Substitutions in a nanobody against a DUF4174 domain-containing protein

The nanobody covered a helix, a strand and nearby loops on its target, a DUF4174 domain-containing protein from Hyphomicrobiales. All structures, and every verdict on binding, were computed rather than measured.

Target sequence: MLEKYKWDKRLVVHYRDNSDEHQNIQKYINDFFKKNQKDTHERKLESIELFESKVAGNLAFTITENGYGIYLIGLDGSIKKYSQNTDIIDNLFNIIDAMPMRRRHLNQ

Starting nanobody, numbered sequentially along its chain: QVQLVESGGGLVQAGGSLRLSCAASGSTLSSYLTGWYRQAPGKQRELVAAISKSGKIYYADSVKGRFTLSRDNAKNTVYLQMNSLKPEDTAVYYCNVLNGDPYWGQGTQVTVSS

The predicted pose of the binder on its target:
């Protein structure tokens, strides 16, 4: 599932259950992407909502054994940041803009 | 501050063996998900083997039966015993611990010649 974004997109993955807390976090992510469509598109960002029954592929063991929260996945497919709250969203563009692959893209 | 130091990489002929080590400081490996990843040129970094906090162990299908992950809690070190190496195992191998954020070593090159 996540492998289809290899070298194409950076991912904001919210691994969640059906609790109200996680629903509120998901709404926060959705509102952020809605309000920032140009800036997220320019940075090749996609948001993914992931319940336990849907986790598959290369990162499945890592995400399921680490736990619920927000994972930032880089273009190389590796986890760049993890948080149980929305801190990643609040700093998302700063985090992305500091990445070597983002800088290499901008300098081309 | 978490620091990971990998060692044991090198050049080996197909069918050979290598043992990778990852010594950690600043984090107790048994308290976190810890593992080995590899990245070949032009490919995404892939999980090779990992051990969870509870001791559950994962192996990628491509290495199962050939690689063995172990953890020495007293030395705060994880090992990857790699047997029956194939040219497709050629990659930079990285140790990782997920202690909130991911922490990575600098990587160790494994080159398997035919």
């Amino acid at each position: 599932m996540l492998e289809k974004y290899k070298w194409d997109k950076r991912l904001v993955v919210h691994y969640r259950d059906n609790s109200d807390e996680h629903q509120n976090i998901q709404k926060y992510i959705n509102d952020f992407f809605k309000k920032n469509q140009k800036d997220t598109h320019e940075r090749k960002l996609e948001s993914i909502e992931l319940f336990e029954s849907k986790v598959a592929g290369n990162l499945a063991f890592t995400i399921t054994e680490n736990g619920y929260g927000i994972y930032l996945i880089g273009l190389d497919g590796s986890i760049k940041k993890y948080s149980q709250n929305t801190d990643i969203i609040d700093n998302l563009f700063n985090i992305i803009d500091a990445m070597p692959m983002r800088r290499r893209h901008l300098n081309q | 501050q978490v620091q990971l130091v990998e060692s044991g990489g090198g050049l080996v002929q197909a069918g050979g063996s290598l043992r990778l080590s990852c010594a950690a400081s600043g984090s107790t490996l048994s308290s976190y998900l810890t593992g080995w990843y590899r990245q070949a040129p032009g490919k995404q970094r892939e999980l090779v083997a990992a051990i969870s906090k509870s001791g559950k162990i994962y192996y990628a299908d491509s290495v199962k039966g050939r690689f063995t992950l172990s953890r020495d809690n007293a030395k705060n070190t994880v090992y990857l015993q790699m047997n029956s190496l194939k040219p497709e195992d050629t990659a930079v191998y990285y140790c990782n611990v997920l202690n909130g954020d991911p922490y990575w070593g600098q990587g160790t090159q494994v080159t398997v010649s035919s």

On the target helix, F61 lay against binder residues L33, L47, A50, K56 and Y58, while E65 formed a salt bridge with binder K56. On the target strand, K81 paired with binder D101. Each design was built from and compared with the best so far, called the reference, which was initially the starting nanobody. All substitutions were in the binder.

According to the structural model, Y58A + L98Y greatly decreased binding. Y58 in CDR2 had rested on target F61, and L98 in CDR3 on target N66. Alanine removed a ring and tyrosine added one with a polar tip, but the variant could not be placed reliably, leaving the cause open.

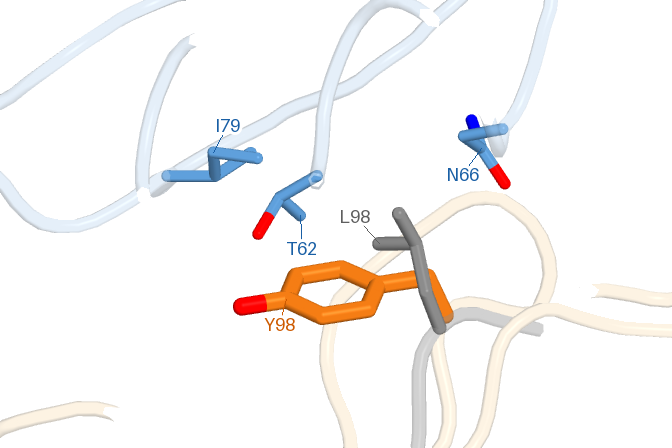
L98Y is shown near target T62, N66 and I79, with the old side chain gray, the new one orange and target residues blue. Throughout, dashed lines are the polar contacts of just the one model drawn; some don't hold up in repeat predictions, and the text doesn't count them.

Y58F + L98K + G100V, compared with the reference, produced much looser predicted binding. Phenylalanine retained a ring, lysine put a charge where leucine had met target N66, and valine added bulk where CDR3 had grazed target Y82. No dependable complex emerged to separate these effects.

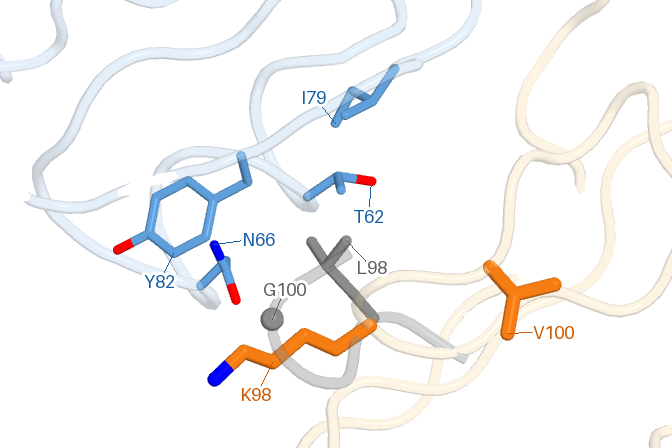
G100V and L98K are laid onto the reference pose beside target T62, N66, I79 and Y82.

Computed affinity following L33R + S52R turned out far lower. L33 in CDR1 had touched target F61, T62 and E65, and S52 in CDR2 had also touched E65. Arginine can pair with glutamate, but two such long side chains may have crowded the helix. Their placement remained uncertain.

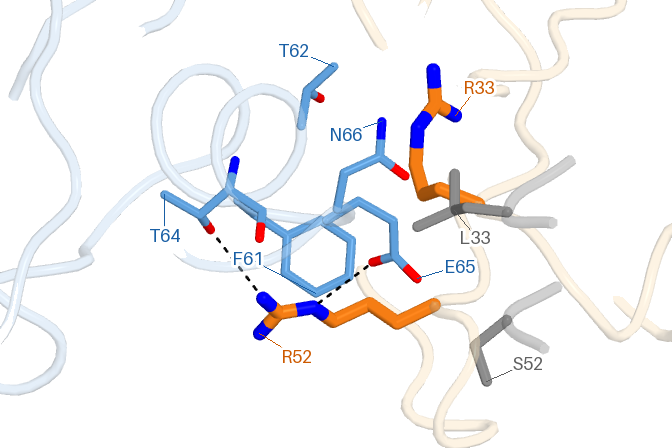
L33R and S52R appear with target F61, T62, E65 and N66.

Versus the reference, L33I + S54R was predicted to be the stronger binder. In CDR2, S54 had lacked a steady contact, whereas R54 formed a salt bridge with target E65. Binder I33 traded target F61 for N66, L98 reached target I79, and G100 gained a backbone hydrogen bond with target Y82. Together these gains apparently outweighed the loss of framework hydrogen bonds from Y37 and R45 to target T62 and D76. This design became the reference.

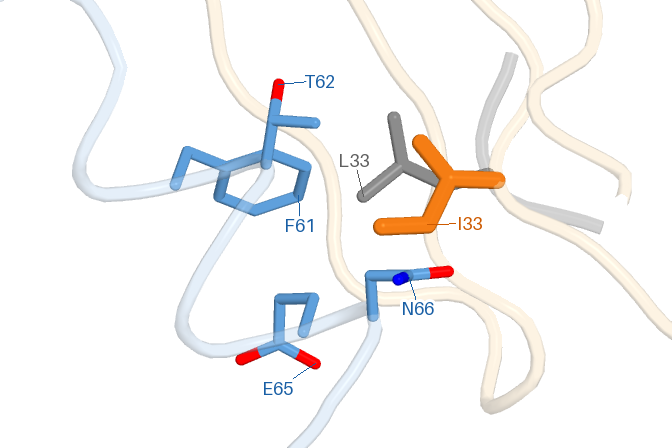
L33I is shown among target F61, T62, E65 and N66.

The I51H + K53I change hurt modelled binding badly. In CDR2, I51 had only brushed target F61, and K53 target E65 and N66. Such faint contacts did not explain the drop, and the variant had no trustworthy pose.

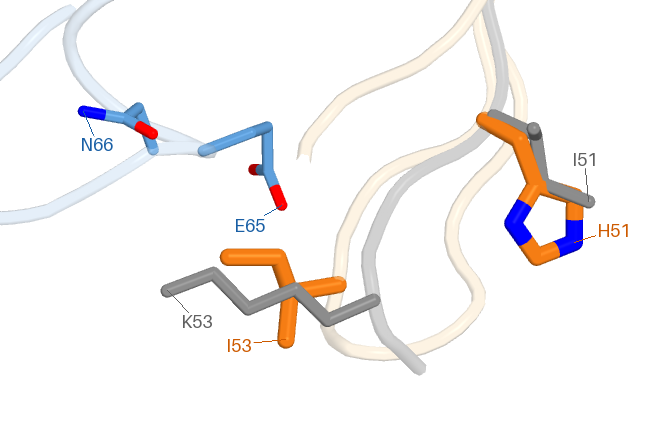
K53I and I51H appear with target E65 and N66.

I51W + S52W + I57M against the reference gave a large predicted advantage to the reference. I51 and I57 had scarcely met target F61, while S52 had sat against target E65. Two tryptophans may have overfilled this part of CDR2, though no reliable structure showed it.

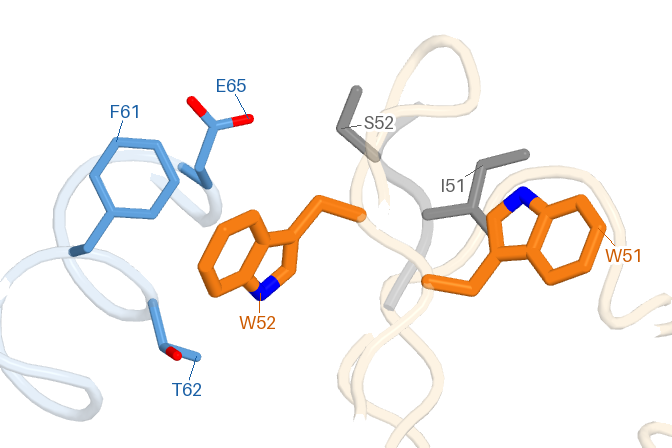
S52W and I51W are shown beside target F61, T62 and E65.

In the model, S52R + Y58K sharply decreased binding. The old residues had contacted target E65 and F61, respectively, and the new contacts could not be established. S52R had now featured in two losses, hinting that arginine fitted poorly there despite the nearby negative charge.

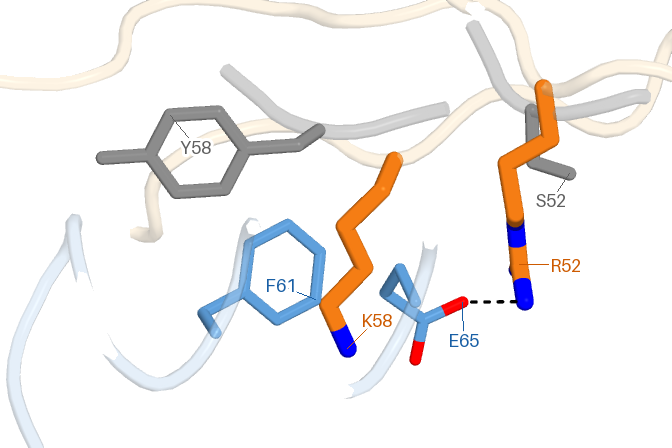
S52R and Y58K appear with target F61 and E65.

K53I + R54P + K56R produced far looser computed binding than the reference, with no settled pose. Binder R54 and K56 had both formed salt bridges with target E65, while K53 lay at the margin. Arginine conserved the charge at 56, but the other substitutions removed two positive charges, and proline may also have distorted CDR2.

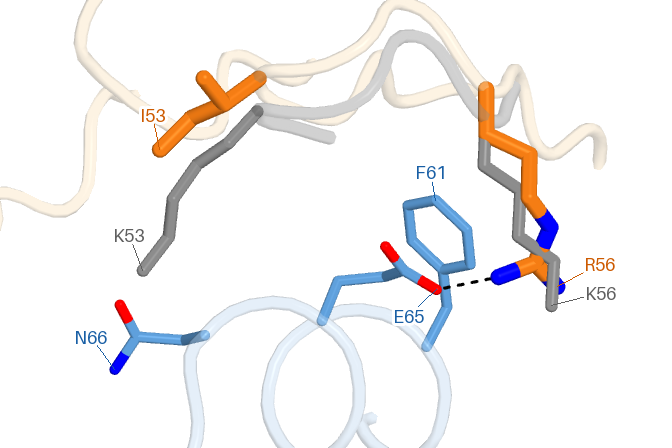
K56R and K53I are shown near target F61, E65 and N66.

Predicted affinity after K56S + G100I came out much lower. Serine could not reproduce the salt bridge from K56 to target E65 and offered less surface to target F61. Isoleucine may have disturbed the backbone hydrogen bond from G100 to target Y82, although the new geometry was unresolved.

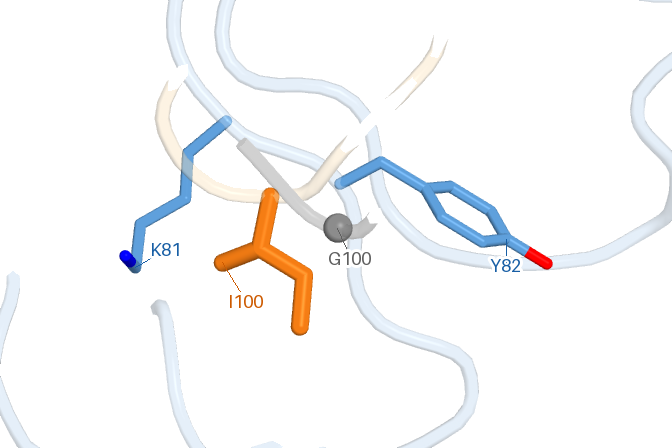
G100I is laid onto the reference pose beside target K81 and Y82.

Next to the reference, A50S + Y58L was expected to be much the weaker binder. Both CDR2 positions still touched target F61, and binder L58 and L47 added contacts with target N58. The contacts alone did not account for the loss, a reminder that touching more residues need not mean fitting better.

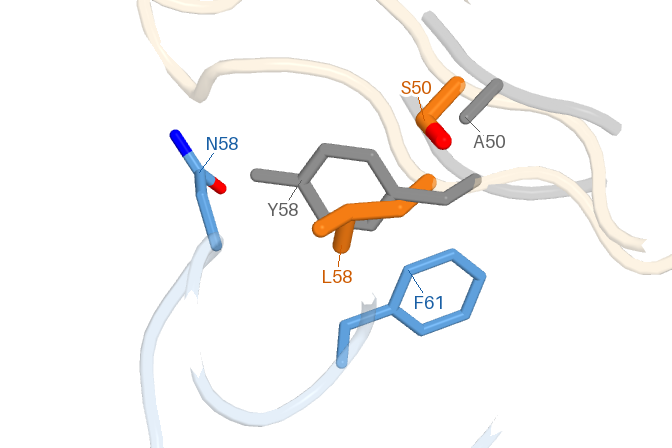
Y58L and A50S appear with target N58 and F61.

The Y58K + L98F + P102N change helped predicted binding. F98 kept leucine's contacts with target N66 and I79 and added T62 and Y82, so its broader ring spanned helix and strand. Also in CDR3, P102 had leaned on target K80, whereas N102 hydrogen-bonded to the backbone of target I79. Binder K58 still lay against target F61, showing that this contact needed no ring. No substitution could be credited alone, and all three passed into the new reference.

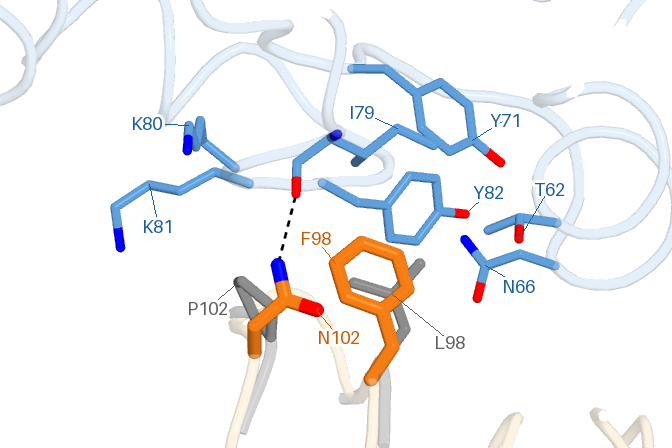
L98F and P102N are shown with target T62, N66, I79, K80 and Y82.

For S52H + K58L versus the reference, the computed advantage lay heavily with the reference. There, S52 hydrogen-bonded to target E65. H52 bonded to target T62 instead, and binder I33 lost contact with both, suggesting that the ring displaced it. Binder L58 kept target F61 and added target N58, while framework Q44 lost its hydrogen bond to target K6.

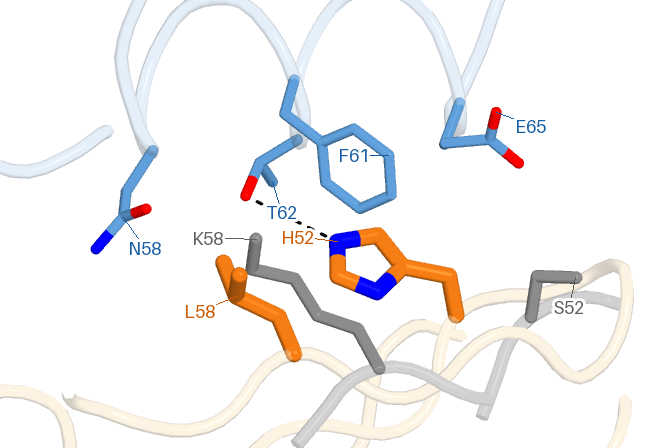
S52H and K58L appear among target N58, F61, T62 and E65.

According to the model, I51E + F98L strongly decreased binding. Leucine gave up the ring that had spanned target T62, N66, I79 and Y82, and glutamate put a charge at a hydrophobic position that had only skimmed target F61. Without a credible pose, either could have been responsible.

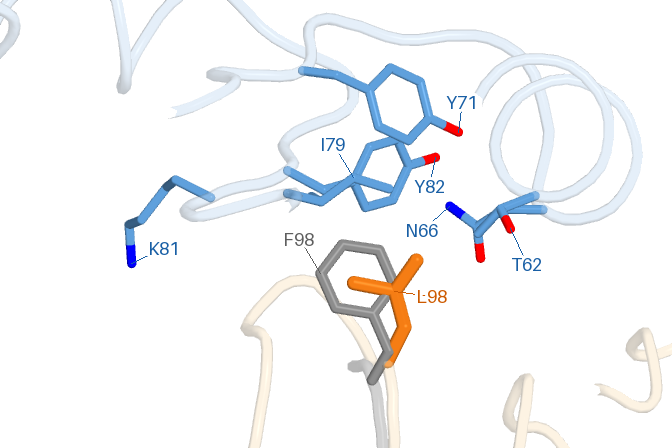
F98L is shown with target T62, N66, I79 and Y82.

I33L + A50L + S52G, compared with the reference, gave much looser modelled binding. L33 lost target T62, which the larger L50 picked up. Glycine surrendered serine's contact with target F61 and its hydrogen bond to target E65. A new hydrogen bond from binder K53 to target N66 apparently did not compensate.

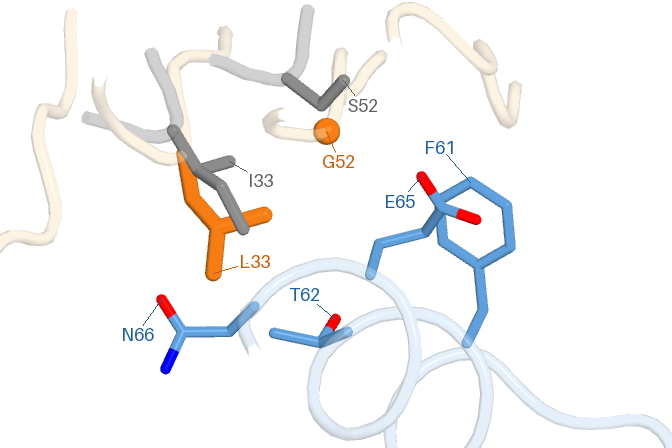
I33L and S52G appear beside target F61, T62, E65 and N66.

Expected affinity following S52W + R54Q + G100P was far lower. The design removed the hydroxyl and the charge with which S52 and R54 had engaged target E65. It also put proline, which lacks a backbone amide hydrogen, where G100 had paired with target Y82. Any of these could have mattered, as the complex was not reliably modelled.

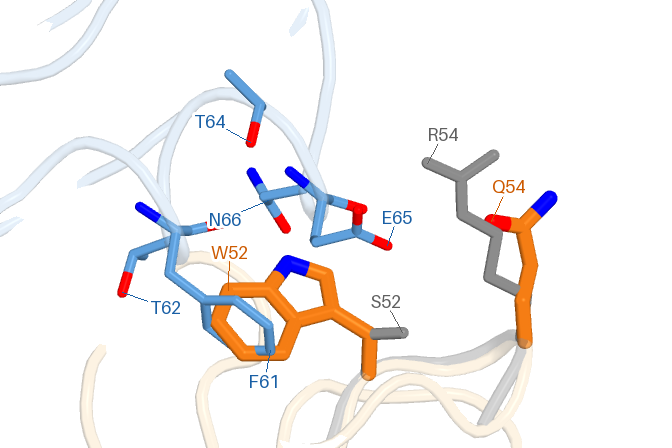
S52W and R54Q are laid onto the reference pose near target F61, T62, E65 and N66.

Versus the reference, I33Q + K56R was the stronger binder in the prediction. I33 had simply rested against target T62, E65 and N66. Q33 touched target F61 and T62 and hydrogen-bonded to T62 and N66, plausibly because an amide suits those polar side chains. R56 kept the salt bridge with target E65, although it and binder A50 lost contact with target F61. Binder F98 additionally reached target K81. Both substitutions were kept, their separate contributions unknown.

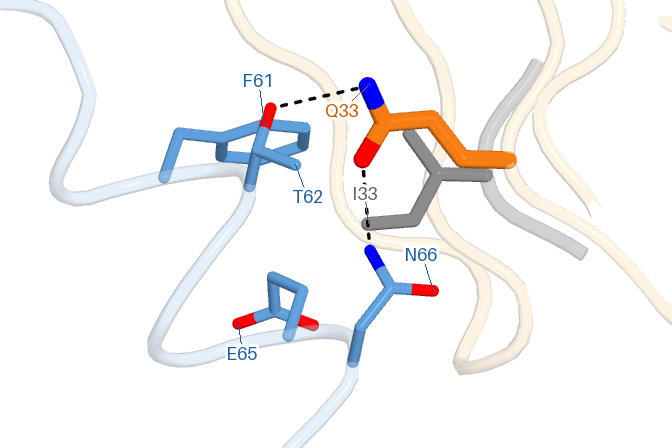
I33Q is shown among target F61, T62, E65 and N66.

That design was the best overall and was predicted to bind far better than the start. It carried L33Q + S54R + K56R + Y58K + L98F + P102N.

Final sequence: QVQLVESGGGLVQAGGSLRLSCAASGSTLSSYQTGWYRQAPGKQRELVAAISKRGRIKYADSVKGRFTLSRDNAKNTVYLQMNSLKPEDTAVYYCNVFNGDNYWGQGTQVTVSS

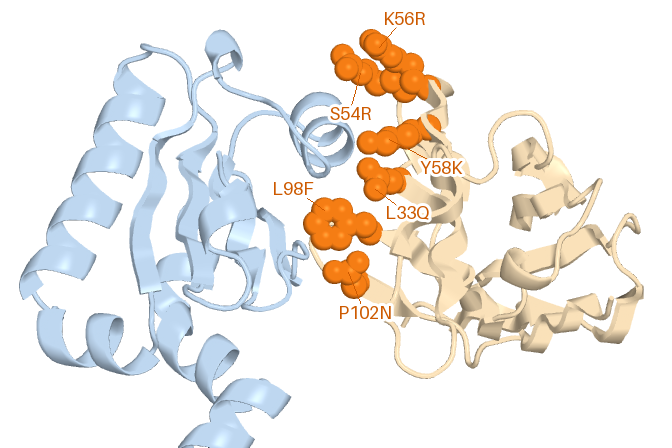
The final complex shows the target in pale blue and the binder in pale orange, with side chains that differ from the start as orange spheres.

At the target helix, the predictions favored a hydrogen-bonding glutamine at binder position 33 for target T62 and N66, and a small serine at 52 with positive side chains at 54 and 56 for target E65. Lysine or tyrosine at binder position 58 covered target F61. Toward the strand, they favored a CDR3 with phenylalanine at 98, glycine at 100 for backbone pairing with target Y82, aspartate at 101 for target K81, and asparagine at 102 for the backbone of target I79 and K80. Framework Q44 held target K6 and D76, though neither it nor D101 was varied.

The predictions disfavored designs that replaced binder I51, S52 or G100, removed the positive charge at 54 or 56, or placed leucine at 58, arginine at 33, or lysine or tyrosine at 98. Because every design combined substitutions, these preferences remained inferences rather than isolated effects.